# Refining a minibinder against a multiubiquitin domain-containing protein

The target is a multiubiquitin domain-containing protein from Propionibacteriales, possibly a single domain of it: MITATTETQKGPKHEVNLDGDVQPWPNPTITVPEIRGLAGWGEDQPVVMVDLKTNDERDLREDEVIDLKPGRGFSKKVKFKRGAK

The starting design is a 94-residue minibinder: SPEAEREKLHRKIFRIFMQKMKAGIIDPDEEEKLGEQVRKELPEIARQAGIKSVAALRAAMEDLAESLEGMADDPDYGKYVRAFLYAVRALRAQ

Backbone model:
């Protein structure tokens, strides 16, 4: 019998919230290309990190490595279309 | 800049709205109820967005509505945009 100690299976220690869809993730960090891959977003889709408590957004650089912490989510950057001016 | 801060506030307000719609607090499919549902939520939305008063929030929502006018048919956000725009119109009528 394989030991029932679950760290031999080292399940994902972290979660990635992708526009409300929470998925397990094995690493303490994630990159923008990895976010897009998990979410099924286009290669050029700008990505924001969202503070899930305040709903503040921060644009992510393409070369950024992001620490996964509780209260962080990721979303597509909404492209506003103004009607005037 | 003032323009950048305004855009940040708009994005925050819209995200709060989408959160409440996804949670079922505001039902985007119940147009006749949207005005009342949103009106009941305005104090909390103002608090969440860091806006000083409901009156200030309503003014910001009018401005945000203008920013969203071109998105009513967006494949990802259009449903929320249409509900938001409808709610803004309903609030004017009270």
């Amino acid at each position: 019998m394989i030991t029932a100690t679950t760290e031999t299976q080292k399940g994902p220690k972290h979660e990635v919230n992708l526009d409300g869809d929470v998925q397990p993730w094995p690493n303490p960090t994630i990159t923008v290309p990895e976010i897009r891959g998990l979410a099924g977003w286009g290669e050029d889709q700008p990505v924001v990190m969202v503070d899930l408590k305040t709903n503040d957004e921060r644009d992510l650089r393409e070369d950024e490595v992001i620490d996964l912490k509780p209260g962080r989510g990721f979303s597509k950057k909404v492209k506003f279309k103004r009607g005037a001016k | 800049s003032p323009e950048a801060e305004r855009e940040k506030l708009h994005r925050k307000i819209f995200r709060i709205f989408m959160q409440k719609m996804k949670a079922g607090i505001i039902d985007p499919d119940e147009e006749e109820k949207l005005g009342e549902q949103v009106r009941k939520e305005l104090p909390e939305i103002a608090r969440q967005a860091g806006i000083k008063s409901v009156a200030a929030l309503r003014a910001a929502m009018e401005d945000l509505a203008e920013s969203l006018e071109g998105m009513a048919d967006d494949p990802d956000y259009g449903k929320y945009v249409r509900a938001f725009l409808y709610a803004v119109r309903a609030l004017r009528a009270q």

The binder's first helix lies against a strand surface that includes target V50, N55, D56 and E57. Its third helix and the following loop meet the stretch from target K76 to K81. All structures and binding outcomes here are computed predictions, not measurements.

Each candidate is compared with the parent sequence, the best design so far. Residues belong to the binder unless labelled as the target's.

## 1. K12->E

K12, in helix 1, rests against target N55 and forms a salt bridge with target D56. Assuming the binder acquires K12->E, the complex is predicted to be less stable. Glutamate keeps the contact with target N55 but loses the bridge, and probably suffers from placing one acid near another. The starting design remains the parent.

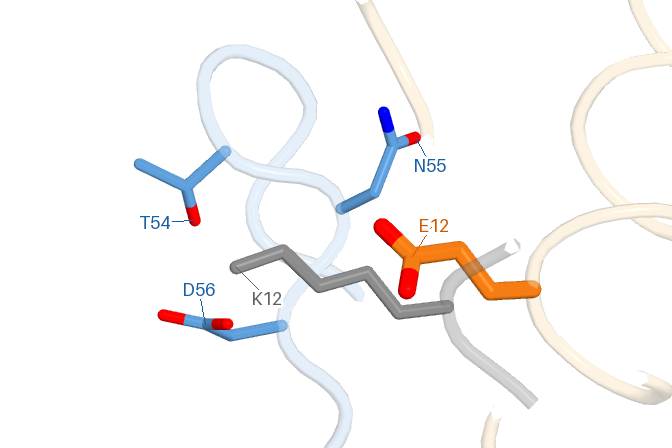
K12->E beside target T54, N55 and D56, with the old side chain gray, the new one orange and target residues blue. In every panel, a dashed line is a polar contact in that particular model; the text goes by what most predictions agree on, which may be fewer bonds.

## 2. R11->E and I16->Y

In helix 1, R11 touches target E57, K77 and F80 and hydrogen-bonds to the backbone of target V78, while I16 leans on target N55. Predicted binding after both substitutions is greatly reduced. No reliable pose emerges, and either the charge reversal or the bulkier ring could be responsible. Neither is kept.

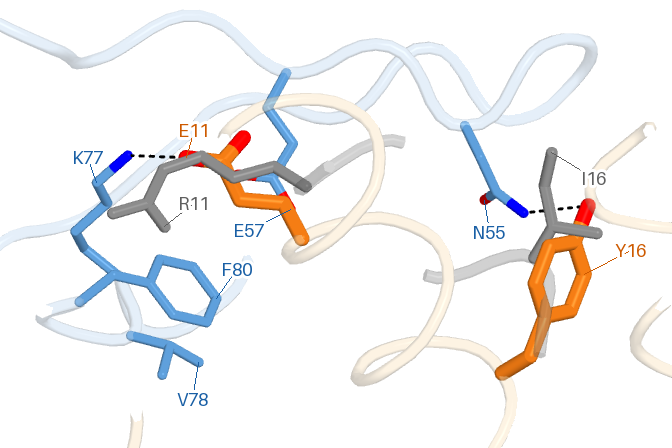
R11->E and I16->Y with target N55, E57, K77, V78 and F80.

## 3. R11->E and Y77->F

R11 lies between oppositely charged target E57 and K77, and the loop residue Y77 touches target V78. The pair leaves predicted binding about unchanged, so the parent stays. E11 gains a salt bridge with target K77 but sits near the like charge of target E57, plausibly an even trade. F77 contacts target K76, K77 and V78. This tolerance casts suspicion on I16->Y in the previous candidate, without proving it responsible.

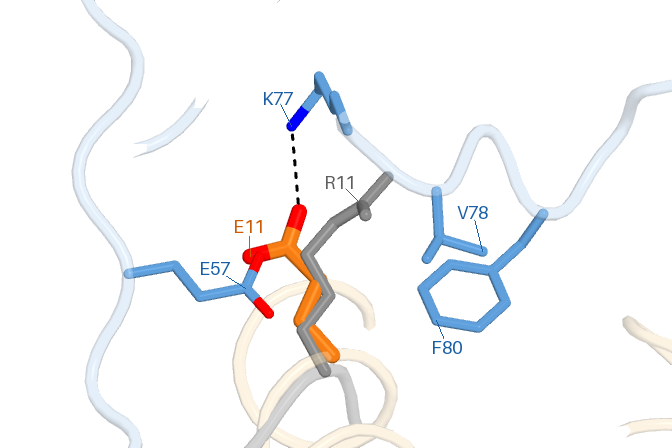
R11->E among target E57, K77, V78 and F80.

## 4. R15->V

R15, in helix 1, lies against target V50, N55 and E57, forming a salt bridge with the last. If R15->V is applied, binding is expected to drop sharply. The model finds no dependable pose, and the substitution is discarded. Short, uncharged valine probably cannot replace arginine's combination of reach and charge.

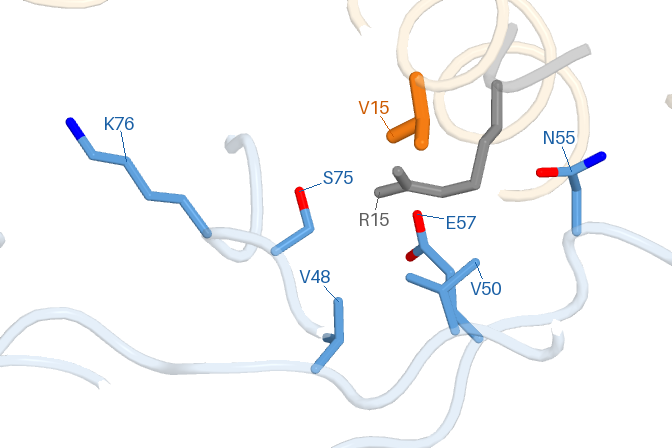
R15->V near target V50, N55 and E57.

## 5. R15->Q and G70->Y

R15 supplies the bridge to target E57, and the loop residue G70 makes a backbone hydrogen bond with target K81. With both replaced, the binder is predicted to hold the target far less firmly. Its placement becomes uncertain, and the pair is dropped. Glutamine lacks the charge, while tyrosine may not suit a backbone shape available to glycine; their effects cannot be separated.

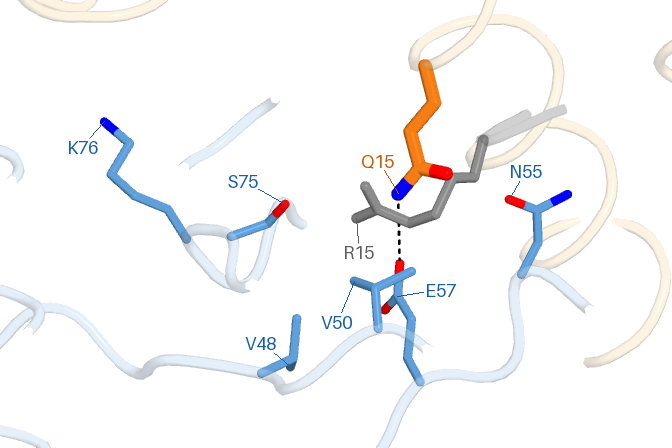
R15->Q near target V50, N55 and E57.

## 6. R15->I and S67->Q

Here the arginine facing target E57 changes along with S67, a helix 3 residue whose backbone bonds to that of target K81. Relative to the parent sequence, the modelled effect is a large loss of binding. With no trustworthy pose, neither substitution is retained. Losing arginine could be enough, though Q67 may contribute.

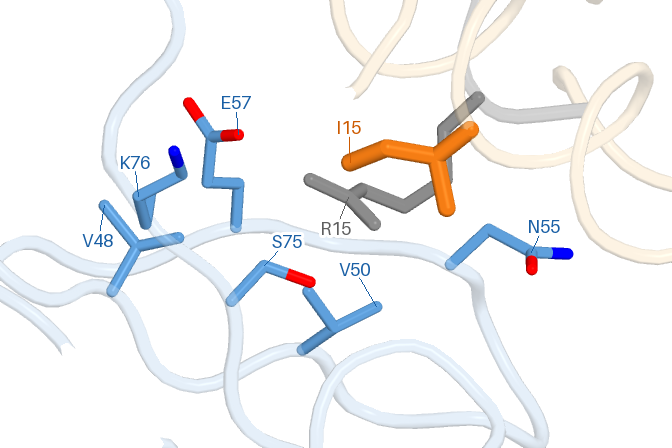
R15->I near target V50, N55 and E57.

## 7. R15->M

Methionine offers a long, flexible, neutral replacement for the arginine spanning target V50, N55 and E57. With R15->M, the complex is expected to be less stable, and the parent stays. The binder shifts, bringing M15 against target V50, L52, G73, F74 and S75. That hydrophobic packing may explain why the loss is milder than with valine, but it apparently cannot make up for the salt bridge.

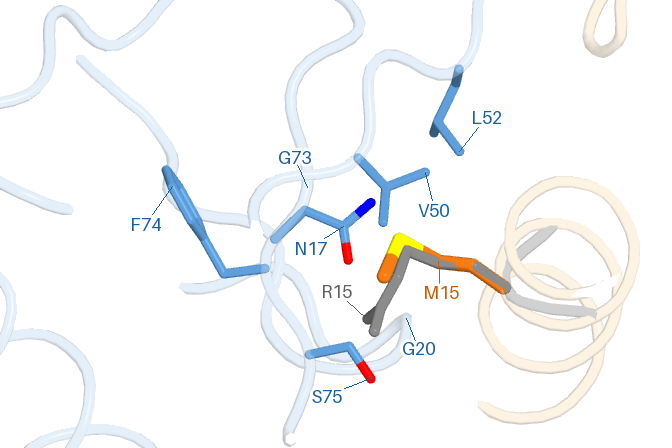
R15->M with target V50, L52, G73, F74 and S75, the parent superimposed on the candidate's pose.

## 8. K12->Y

This substitution replaces the lysine that touches target N55 and pairs with target D56. Computed binding after K12->Y is essentially unchanged, and lysine stays. Y12 still touches target N55, and in a shifted pose K8 takes over the bridge to target D56. Together with K12->E, this suggests that position 12 tolerates losing its positive charge better than gaining a negative one.

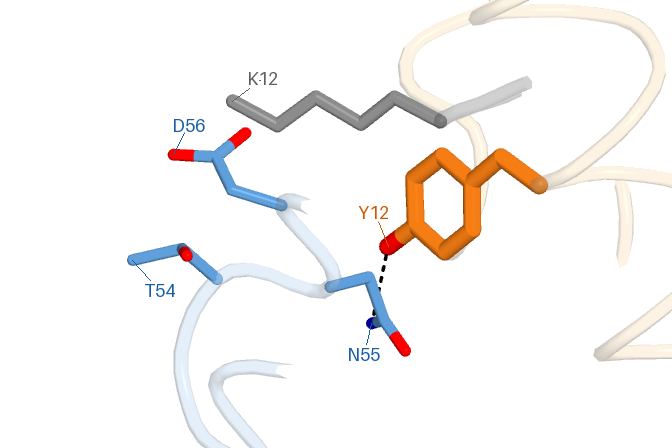
K12->Y beside target T54, N55 and D56.

## 9. L68->A

L68, in helix 3, packs against target F80. L68->A strengthens predicted binding and enters the parent sequence. Alanine still touches target F80, and H10 now reaches that ring too. R11 adds contact with target V78, and R15 bonds to the backbone of target N55, although a few other contacts disappear. The smaller side chain may let the target's loop settle more comfortably between the helices.

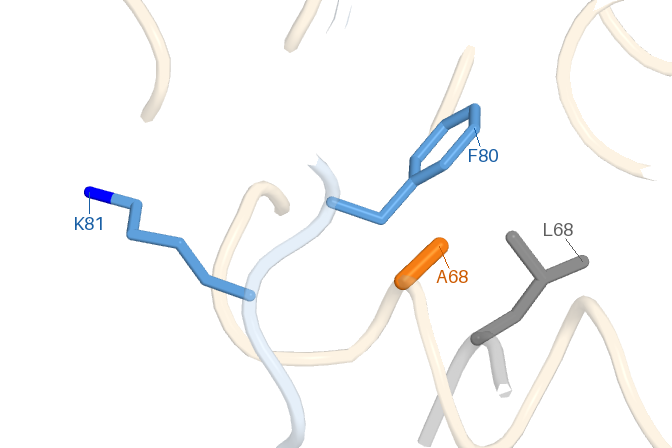
L68->A beside target F80 and K81.

## 10. R11->D and Y77->I

In the new parent, R11 bridges to target E57 and bonds to the backbone of target V78. Y77 hydrogen-bonds to target D19 and touches target K76 and V78. If both substitutions are applied, predicted binding falls steeply. No convincing pose remains, and both are rejected. Aspartate is shorter than the glutamate tolerated earlier, and isoleucine lacks an aromatic ring; either could matter.

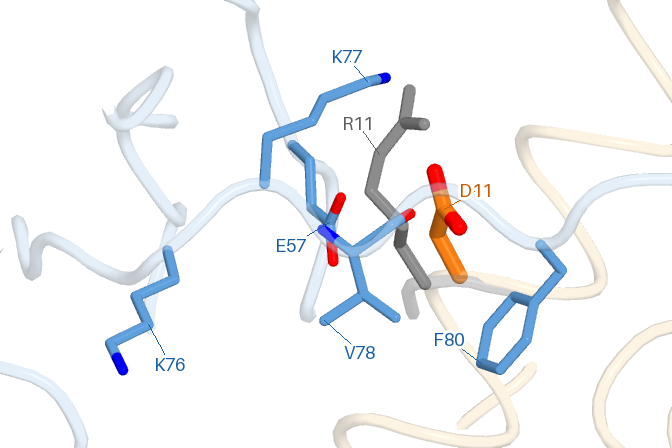
R11->D among target E57, K76, K77, V78 and F80.

## 11. L64->D and Y77->L

L64, in helix 3, presses on target F80, while Y77 contacts target D19, K76 and V78. With these substitutions, the modelled binder holds the target much less firmly, so the parent is unchanged. D64 scarcely reaches target F80, and L77 retains only target K76. An acid is a poor partner for a phenyl ring and leucine cannot supply tyrosine's hydroxyl, so both may contribute.

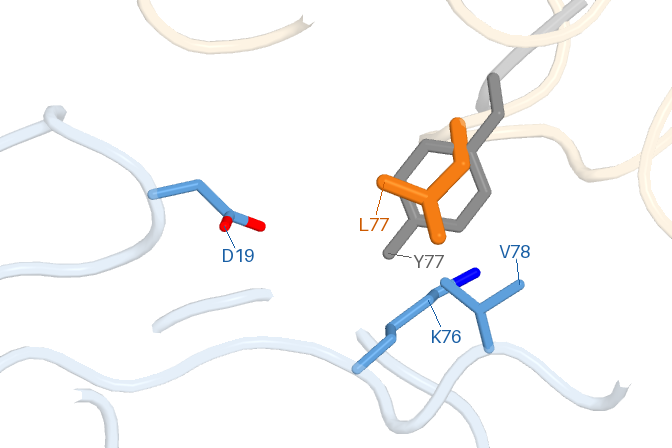
Y77->L near target D19, K76 and V78.

## 12. R15->I

R15 now touches target V50, bonds to the backbone of target N55 and bridges to target E57. The predicted effect of R15->I alone is to reduce binding greatly, and arginine is retained. Isoleucine keeps only the contact with target V50, and backbone bonds to target V78, K81 and R82 disappear elsewhere. Arginine's polar tip appears to help position the whole interface.

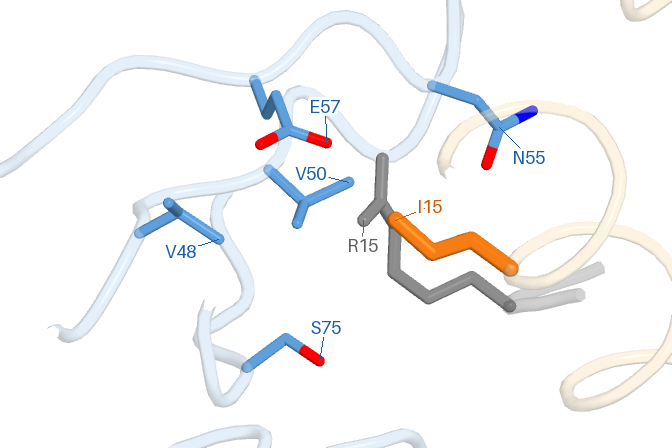
R15->I near target V50, N55 and E57.

## 13. D76->W

The loop residue D76 forms a salt bridge with target K76. Assuming the binder acquires D76->W, the complex is predicted to be more stable. Tryptophan packs against target W41, Q45 and K76 and hydrogen-bonds to the backbone of target G40. Its broad ring reaches additional surface, which probably outweighs the lost charge pair. W76 joins A68 in the parent sequence.

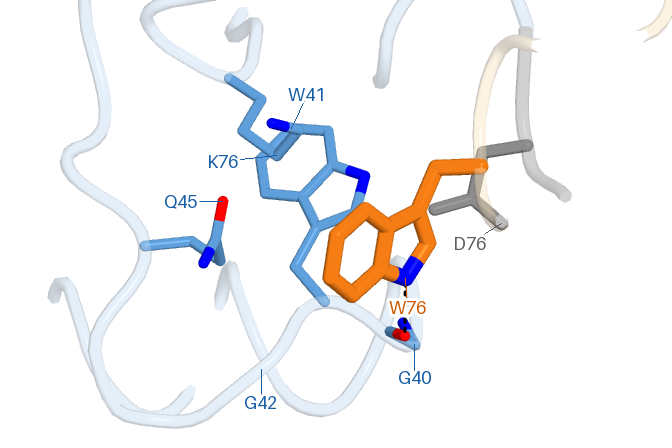
D76->W with target G40, W41, Q45 and K76.

## 14. H10->E and Y77->N

H10, in helix 1, touches target F80. Y77 contacts target D19, K76 and V78, with hydrogen bonds to the first two. Predicted binding after this pair is much reduced, and neither is carried forward. The pose is too uncertain to read. Both substitutions exchange a ring for a polar group, plausibly costing packing, but the blame cannot be divided.

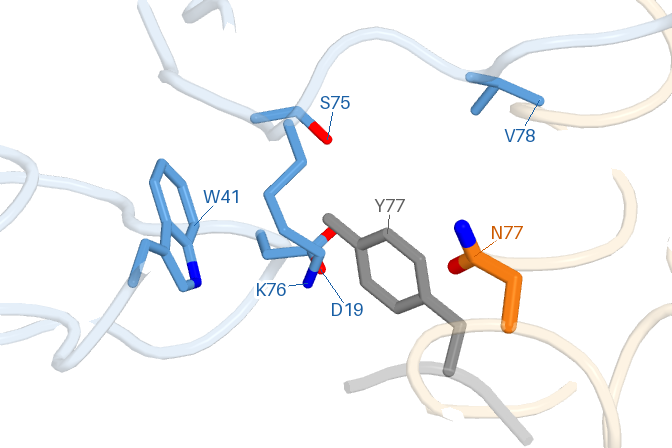
Y77->N near target D19, K76 and V78.

## 15. E66->K

E66, in helix 3, only grazes target R82 and G83. E66->K leaves modelled binding about where it was and is not adopted. Lysine makes similarly faint contact, which may be why reversing the charge near an arginine matters so little.

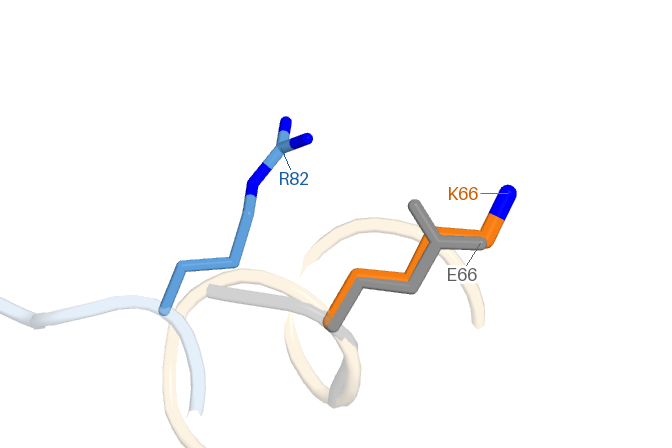
E66->K beside target R82.

## 16. Q19->M and S67->A

Q19, in helix 1, now just brushes target L52 and N55, while S67 makes backbone hydrogen bonds with target K81 and R82. If both substitutions are applied, binding is expected to rise. M19 packs against target D19 and G20, and A67 preserves the backbone bonds, which need no serine hydroxyl. Added packing or alanine's preference for helices could explain the gain. Both enter the parent sequence, with neither credited alone.

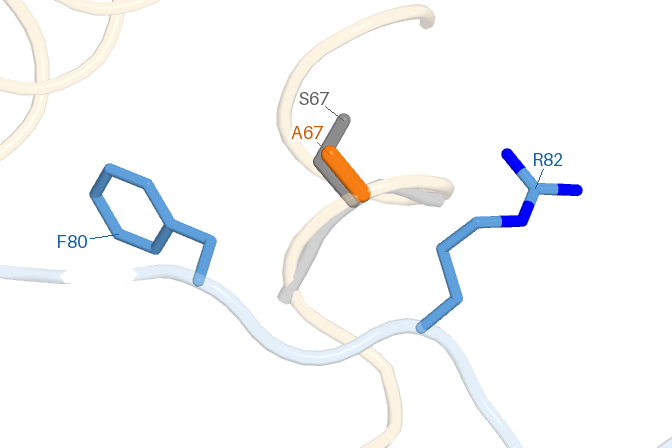
S67->A near target F80 and R82.

## 17. K8->R

K8, in helix 1, makes marginal contact with target E57. With K8->R, the binder is predicted to hold the target about as firmly, and the parent stays. Arginine is just as peripheral, so a change that preserves the charge probably has little to alter.

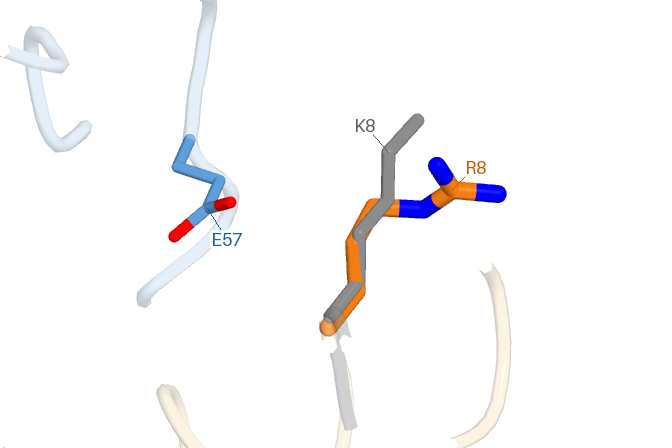
K8->R near target E57.

## 18. L64->P

L64 rests against target F80 from within helix 3. Relative to the parent sequence, L64->P greatly reduces computed binding and is rejected. No credible pose is found. Proline removes leucine's packing surface and cannot donate a helical backbone hydrogen bond, so it may also distort the helix.

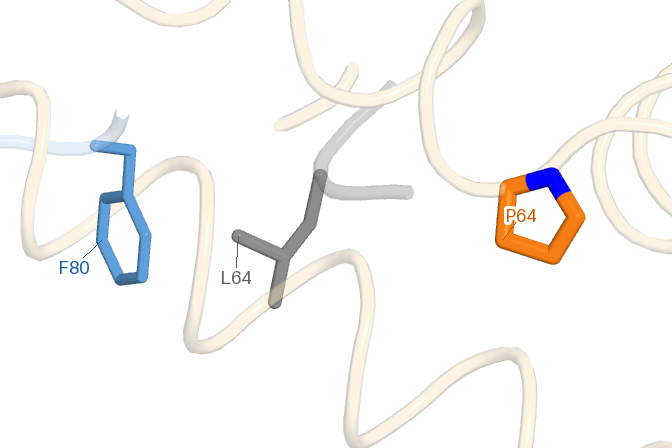
L64->P beside target F80, with the candidate superimposed on the parent's pose.

## The resulting design

The best design is candidate 16, carrying Q19->M, S67->A, L68->A and D76->W. Its interface is modelled with confidence, and its predicted binding is far better than that of the starting design.

Its sequence is: SPEAEREKLHRKIFRIFMMKMKAGIIDPDEEEKLGEQVRKELPEIARQAGIKSVAALRAAMEDLAEAAEGMADDPWYGKYVRAFLYAVRALRAQ

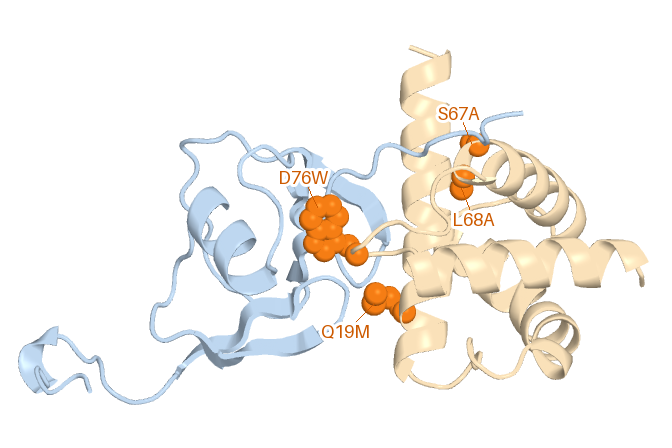
The final complex, with the target pale blue, the binder pale orange and side chains that differ from the start as orange spheres.

## What this target wants from a binder

The predictions favor arginine at binder position 15, long enough to pack on target V50 while pairing with target E57. Every replacement tried there does worse. R11 and K12 also engage this acidic strand but appear more adaptable, though an acid at position 12, near target D56, is best avoided.

Around target F80, the models favor a cradle of H10, R11, F14, L64 and M71, with a small alanine at position 68. Beside it, the backbone at positions 67, 69 and 70 bonds to target K81, and at 67 to target R82 as well. Proline at position 64 is strongly disfavored, and an acid there is suspect.

In the binder's loop, the predictions favor tryptophan at 76, reaching target G40, W41 and Q45. They also point toward an aromatic residue at 77, although every nonaromatic replacement comes with another substitution. M19, against target D19 and G20, is favored together with A67. The peripheral changes at positions 8 and 66 offer no predicted gain.